# Mutating a minibinder against a GTP diphosphokinase

The target is a GTP diphosphokinase from Bacilli, possibly a single domain of the enzyme. The site spans a helix, several strands and nearby loops, with many lysines and arginines among its aromatic and aliphatic side chains.

Target sequence: MNQWDQFLTPYKQAVDELKVKLKGMRKQYEVGEQASPIEFVTGRVKPIASIIDKANKRQIPFDRLREEMYDIAGLRMMCQFVEDIDVVVNILRQRKDFKVIEERDYIRNTKESGYRSYHVIIEYPIEHYKAKNLYWLRFRFVH

Starting binder, 82 residues: NEEIREALLQVDADDIFYYAKEDPVFRELLDALYRKLEEYDPDSEDYKRLKRILDSGIESGTVVDADDDHFIMEILYDIFGQ

Backbone model:
Amino acid sequence: MNQWDQFLTPYKQAVDELKVKLKGMRKQYEVGEQASPIEFVTGRVKPIASIIDKANKRQIPFDRLREEMYDIAGLRMMCQFVEDIDVVVNILRQRKDFKVIEERDYIRNTKESGYRSYHVIIEYPIEHYKAKNLYWLRFRFVH
Amino acid sequence: NEEIREALLQVDADDIFYYAKEDPVFRELLDALYRKLEEYDPDSEDYKRLKRILDSGIESGTVVDADDDHFIMEILYDIFGQ
Repeated sequence: MNQWDQFLTPYKQAVDELKVKLKGMRKQYEVGEQASPIEFVTGRVKPIASIIDKANKRQIPFDRLREEMYDIAGLRMMCQFVEDIDVVVNILRQRKDFKVIEERDYIRNTKESGYRSYHVIIEYPIEHYKAKNLYWLRFRFVH
Repeated sequence: NEEIREALLQVDADDIFYYAKEDPVFRELLDALYRKLEEYDPDSEDYKRLKRILDSGIESGTVVDADDDHFIMEILYDIFGQ
């Protein structure tokens, strides 16, 4: 396993775990006789070349990537209504298994286009044999 | 077309610059941004901003600022998301 594969493994794990958690959230609405605020969830980890290009552009040392690059891993959620975005973002703020560290509102601060989005950066813990490390992931909500 | 719309739902602007080298769907997205650039008044703030983002993206393969990423995605949704 090369060093880049080892570096990315926790990010891939975090994406997979978060997809399961968000899909479980959808199921809870279905059981409760409520329409789900989440239409679908996708997630990805950036290609290695894209990480390297961005680190060089931002002058982030490669040994500082985990601490300084917030979008190595990303999740994307489609919501039918803008109000559904607010519902899910509030749930993320209240969760105890990770911490919201930044939010950017592109719903109310965008031009008169139909595109609406909301960005959330979280700090997500991954347990390893010897340590617990914290990883940043970016959520993008799209309407 | 539907393939382009599906790509827009799944990507950041970084992905467009990265994949446009080899993938015709992403090249079409990039080409659309250049066509949009030609529509702006060259003295406008939108022209200057889009040109800066495109020049930087071609050079480095990335979009550094989340606000610039949103600006790009807004343009593409306006073109293809209807």

All structures and outcomes here are computed predictions, untested by experiment. Each trial mutates the running best and is compared with it.

## The acidic stretch and the contacts around it

Gain, loss or no change from Q10Y?

Result: A predicted loss. Binder Q10, in helix 1, makes a backbone hydrogen bond to target R76. The tyrosine cannot be placed with confidence, so the cause is uncertain.

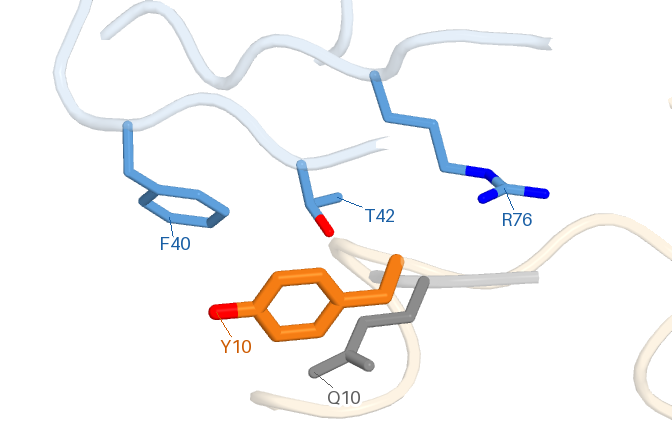
Q10Y near target F40, T42 and R76, with the old side chain gray, the new one orange and target residues blue. Throughout, dashed lines are the polar contacts of just the one model drawn; the text goes by what most predictions agree on, which may be fewer bonds.

Does binding get worse or better with S56E?

Result: Better, the prediction says, and S56E is carried forward. In binder helix 4, the serine's hydrogen bond to target K57 goes, and glutamate finds no lasting partner. Elsewhere, binder D12 gains a salt bridge to target K46 and binder Y19 settles against target P47, while binder D15 loses its bridge to target R76. Extra negative charge may suit this basic surface.

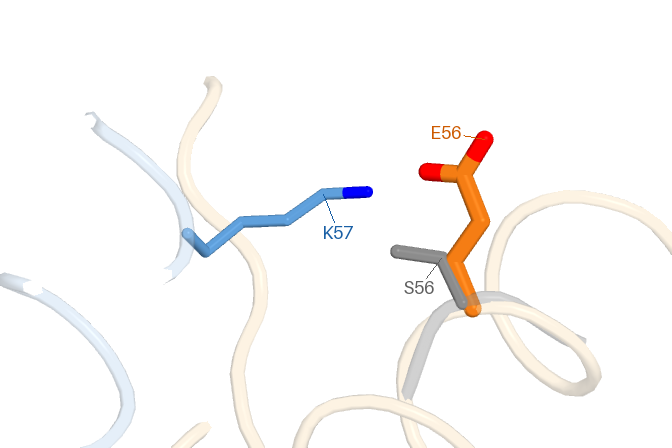
S56E beside target K57.

How does D14E alter the way the binder recognises the target?

Result: Predicted recognition worsens. Binder D14, in helix 2, forms salt bridges with target K46 and K54. The longer glutamate trades K54 for target R44, and binder L9 loses contact with target F40. Since the charge is unchanged, reach probably matters here.

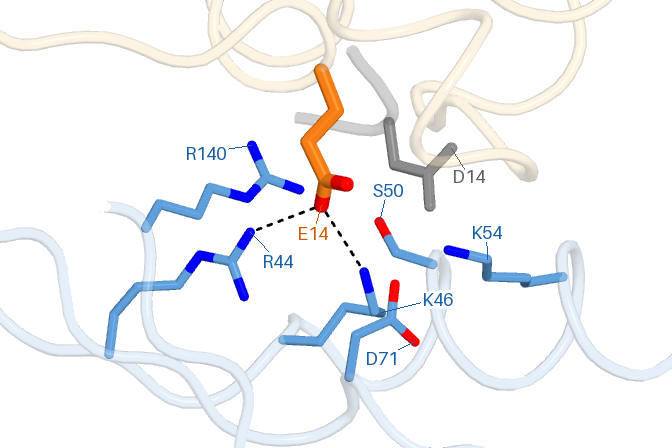
D14E among target R44, K46, K54 and D71.

Say we put V11A into the binder. Gain, loss, or no real change?

Result: A computed gain, so V11A joins the running best. This loop position gives up a backbone hydrogen bond to target R76 and now only grazes R76 and R140. The contacts do not explain the improvement.

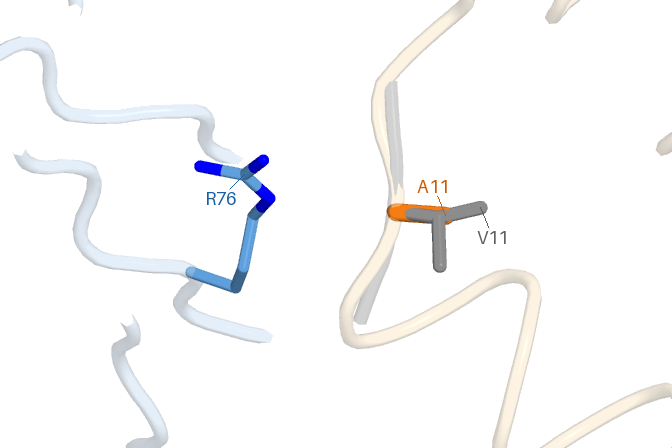
V11A beside target R76.

## Helices 4 and 5, their connecting loop, and helix 1

After M73H, does the binder bind more or less avidly?

Result: Less avidly, as modelled. In helix 5, histidine keeps the methionine's contact with target Y115 and also reaches target R140. However, binder T62 comes away from target K54 and K57, which may outweigh the local addition.

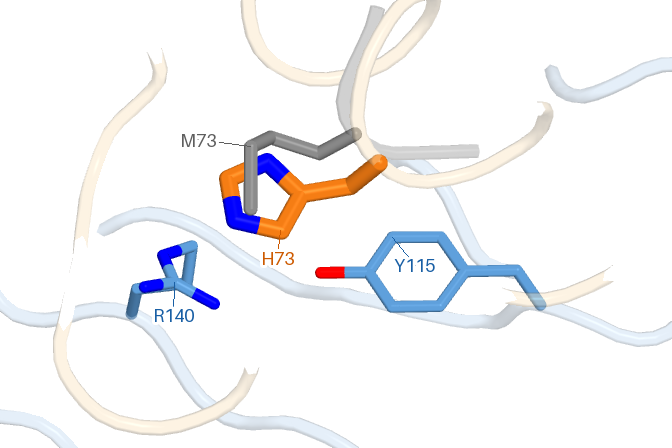
M73H with target Y115 and R140.

Gain, loss or no change from T62N?

Result: A large predicted loss. Binder T62 rests against K54 and K57 on the target helix, whereas asparagine hydrogen-bonds to target S50. Binder neighbours V63 and V64 also lose their hold on K54. Threonine's branched side chain probably helps seat this loop along the lysines' hydrocarbon stems.

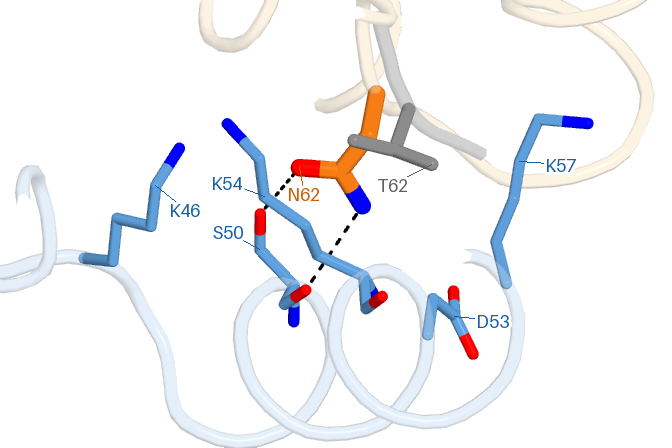
T62N near target S50, K54 and K57.

Is binding worse or better with A66D+D69E?

Result: Most likely better, by prediction, and both mutations are kept. Binder D66 retains alanine's contacts with target R104 and Y106, adding salt bridges to target R104 and R138 and a hydrogen bond to target Y70. Binder position 69 switches its salt bridge from target R140 to R138. Acids seem well matched to these arginines, though neither mutation can be credited alone.

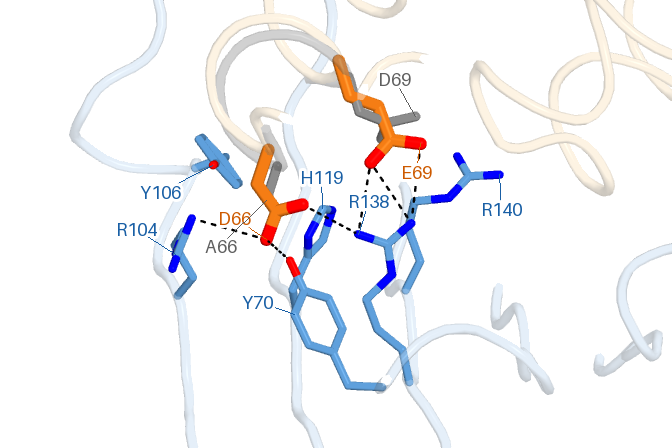
A66D+D69E among target Y70, R104, Y106, R138 and R140.

How does S60T alter recognition of the target?

Result: Recognition is predicted to worsen. Binder S60 only brushes target D53 and K57. Threonine leans on K57, but binder V63 loses its backbone hydrogen bond to target K54, so the added methyl group may disturb the adjoining loop in this variant.

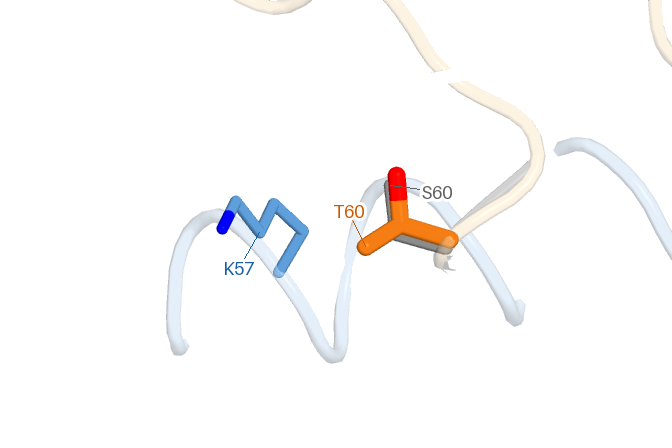
S60T beside target K57.

Say we introduce L8V. Gain, loss, or no real change in binding?

Result: A large computed loss. Binder L8 lightly touches target R140, while valine makes no stable contact. Binder L9 loses its backbone hydrogen bond to R140. Valine, branched close to the backbone and less suited to helices, may shift this part of helix 1.

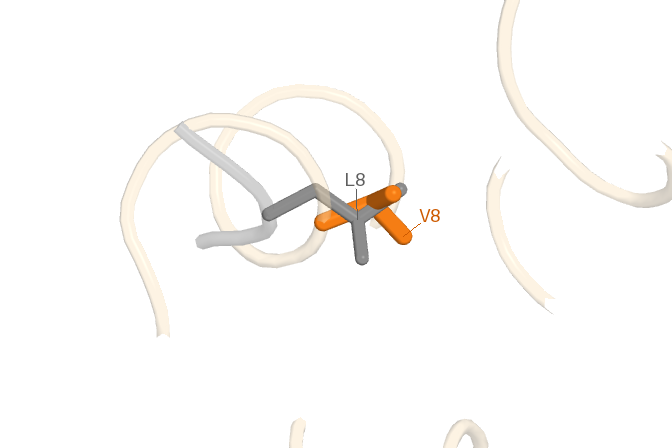
L8V, with no target residue close enough to draw.

After D66N, is the target bound more or less avidly?

Result: Less avidly, the prediction suggests. Asparagine still hydrogen-bonds to target Y70 and Y106, but the salt bridge to target R104 disappears and the one to target R138 becomes a hydrogen bond. The side chains are similar in size, which points to the value of negative charge here.

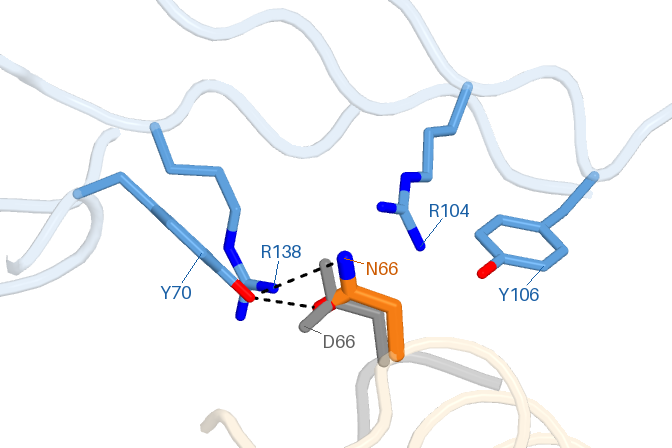
D66N with target Y70, R104, Y106 and R138.

## Helix 1 against the target's strands, and the interface rim

Gain, loss or no change from N1Q+Q10L+K21N+V25I?

Result: A large predicted loss. Binder L10 keeps the backbone hydrogen bond to target R76 and adds contact with target T42, while binder D15 loses its salt bridge to R76. The other mutated positions have no persistent target contact before or after. The blame cannot be assigned to one mutation.

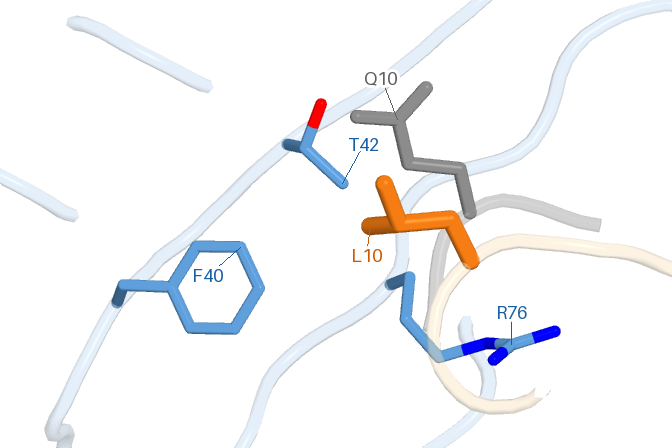
Q10L near target F40, T42 and R76.

Does binding get worse or better with S60T+G81N?

Result: Most likely neither, as computed, and the running best stands. This time binder T60 only skims target D53 and K57, as serine does, and binder position 81 makes no lasting contact either way. G81N may offset the cost of S60T, but the contacts do not show how.

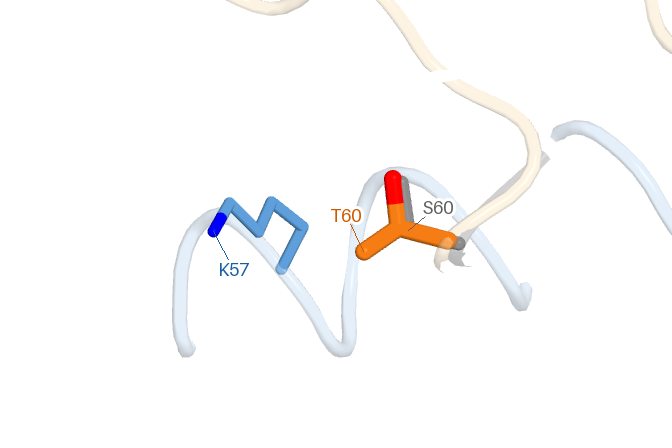
S60T next to target K57.

How does L8W+M73S alter the way the binder recognises the target?

Result: Predicted recognition worsens sharply. Binder W8 lies against target Y115 and V142 and makes a backbone hydrogen bond to target R76, while binder S73 still touches Y115. Binder L9 and A11 lose their backbone bonds to target R140, and binder Q10 loses its own to R76. This rearrangement may be the cost, with either mutation contributing.

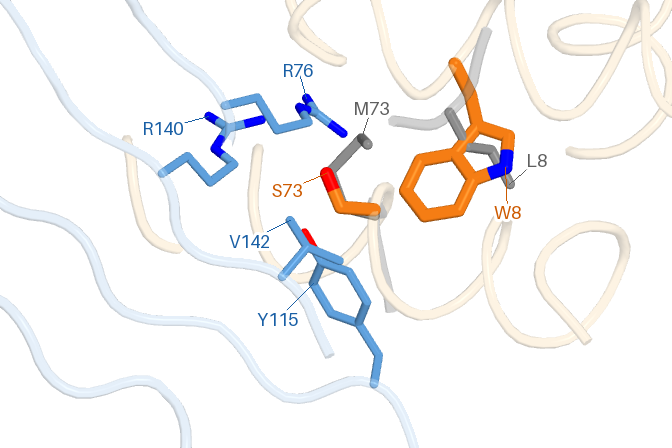
L8W+M73S among target R76, Y115, R140 and V142.

Say we engineer Q10F+M73E into the binder. Gain, loss, or no real change?

Result: A modelled loss. Binder E73 gains salt bridges to target R76 and R140 and a hydrogen bond to target Y115. Binder F10 contacts target R44 but gives up the backbone bond to R76, and binder L9 and A11 again lose theirs to R140. New charge pairs apparently do not make up for those backbone bonds.

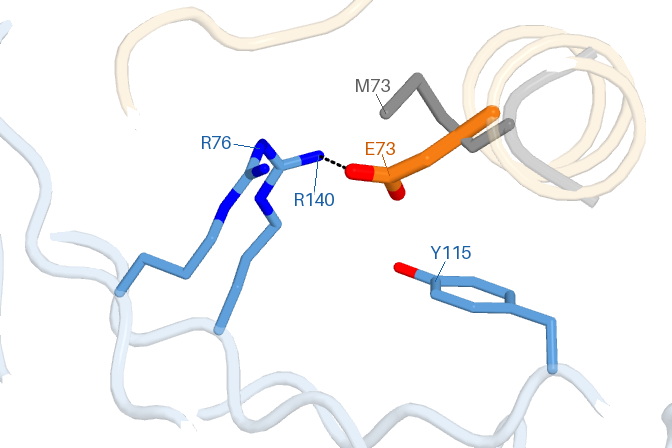
M73E with target R76, Y115 and R140.

## The target's basic patches and its S113 loop

After A11D+V64D, does the binder bind more or less avidly?

Result: Far less avidly, by prediction. Binder V64 sits against target K57 and R58, and aspartate adds salt bridges to both. Meanwhile, the backbone bonds of binder positions 9 and 11 move from target R140 to R76. Either that shift or the cost of stripping water from an acid at a packed position could be responsible.

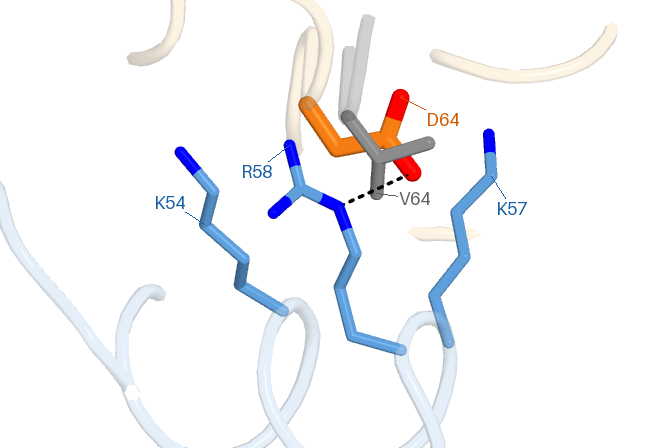
V64D beside target K54, K57 and R58.

Gain, loss or no change from S60E?

Result: A predicted loss. Where serine hardly meets the target, glutamate lies along target K57 and forms a salt bridge with it. Binder D67 also regains a bridge to target R104. These seemingly favorable contacts leave the loss unexplained.

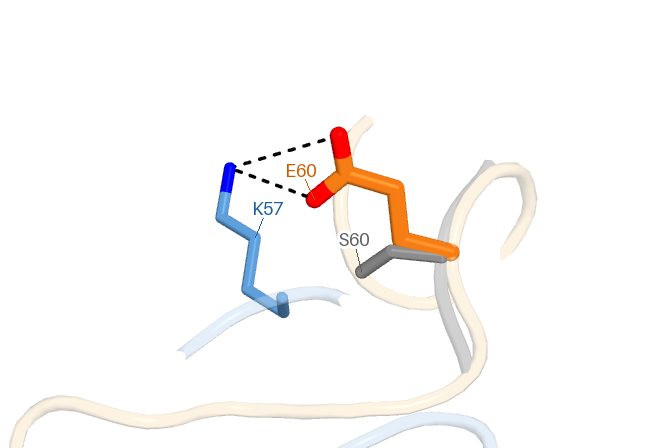
S60E beside target K57.

Is binding worse or better with D78A?

Result: Much worse, as computed. Both side chains only graze target S113, yet binder L9 loses its backbone bond to target R140 and binder Y19 leaves target P47. The effect may be indirect, perhaps through the binder's overall charge or positioning.

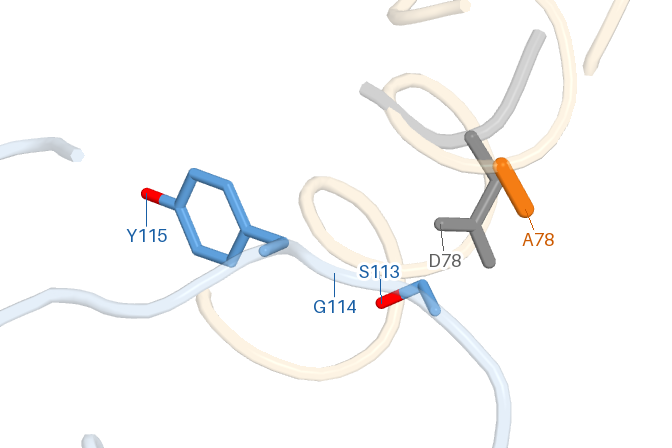
D78A near target S113, G114 and Y115.

How does E6Q+A11E+D15E+M73H alter recognition of the target?

Result: Predicted recognition improves, and all four mutations are kept. Binder E11 adds a salt bridge to target R44 and retains the backbone bond to target R140. Binder E15 keeps its bridge to R44, exchanges target R76 for K46, and lies along target R44, K46 and P47. Binder H73 touches target Y115 and R140, while binder position 6 still has no steady partner. M73H alone fared worse in an earlier background, so it may be merely tolerated here. No mutation's share is isolated.

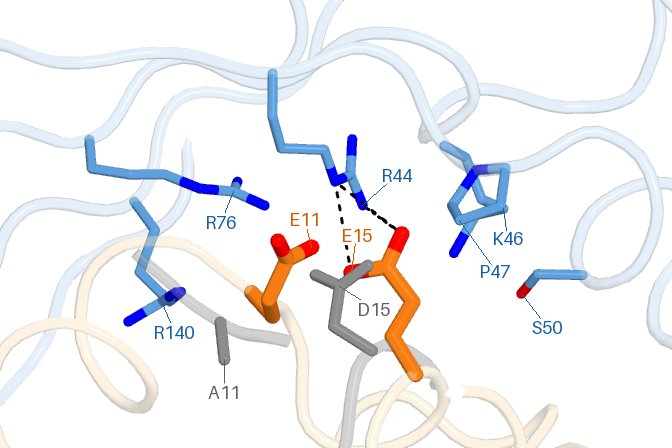
A11E+D15E among target R44, K46, P47, R76 and R140.

## The whole interface

The best design carries E6Q+V11E+D15E+S56E+A66D+D69E+M73H. It is predicted to bind far better than the starting binder, with a confidently modelled interface.

Final sequence: NEEIRQALLQEDADEIFYYAKEDPVFRELLDALYRKLEEYDPDSEDYKRLKRILDEGIESGTVVDDDDEHFIHEILYDIFGQ

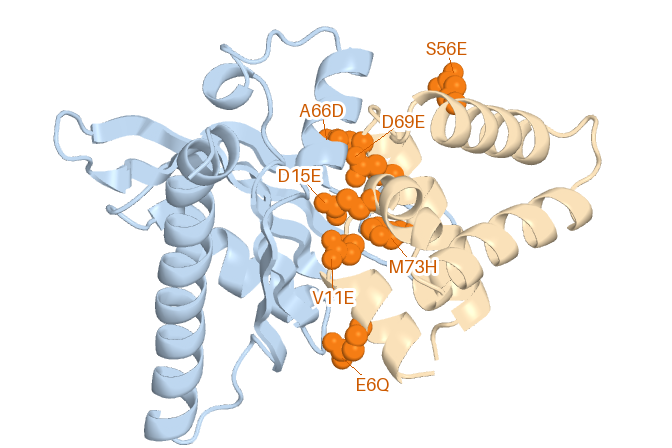
The final complex, with the target pale blue, the binder pale orange and side chains that differ from the start as orange spheres.

What does this target want from a binder?

The predictions favor well-placed acids facing its basic residues. Binder D12 engages target R44, R76, R138 and R140, and binder E11, D14 and E15 between them cover target R44, K46 and K54. Binder D66 and E69 meet target R138, with D66 also bridging to target R104. Aspartate is preferred over glutamate at binder position 14 and over asparagine at 66.

They also favor close packing and intact backbone hydrogen bonds. Hydrophobic binder L9 lies on target F40, M78 and V142, while binder positions 8 to 11 make backbone bonds to target R76 and R140. The small, branched side chains of binder T62 and V64 fit the target helix, and the rings of binder H70, H73 and Y77 gather around target Y115.

The predictions argue against replacing binder L8, T62 or D78, putting large hydrophobic residues at position 10, or enlarging position 60 alone. Nor is a new salt bridge enough: variants with acids at binder positions 60, 64 or 73 all form them and are still expected to bind less well.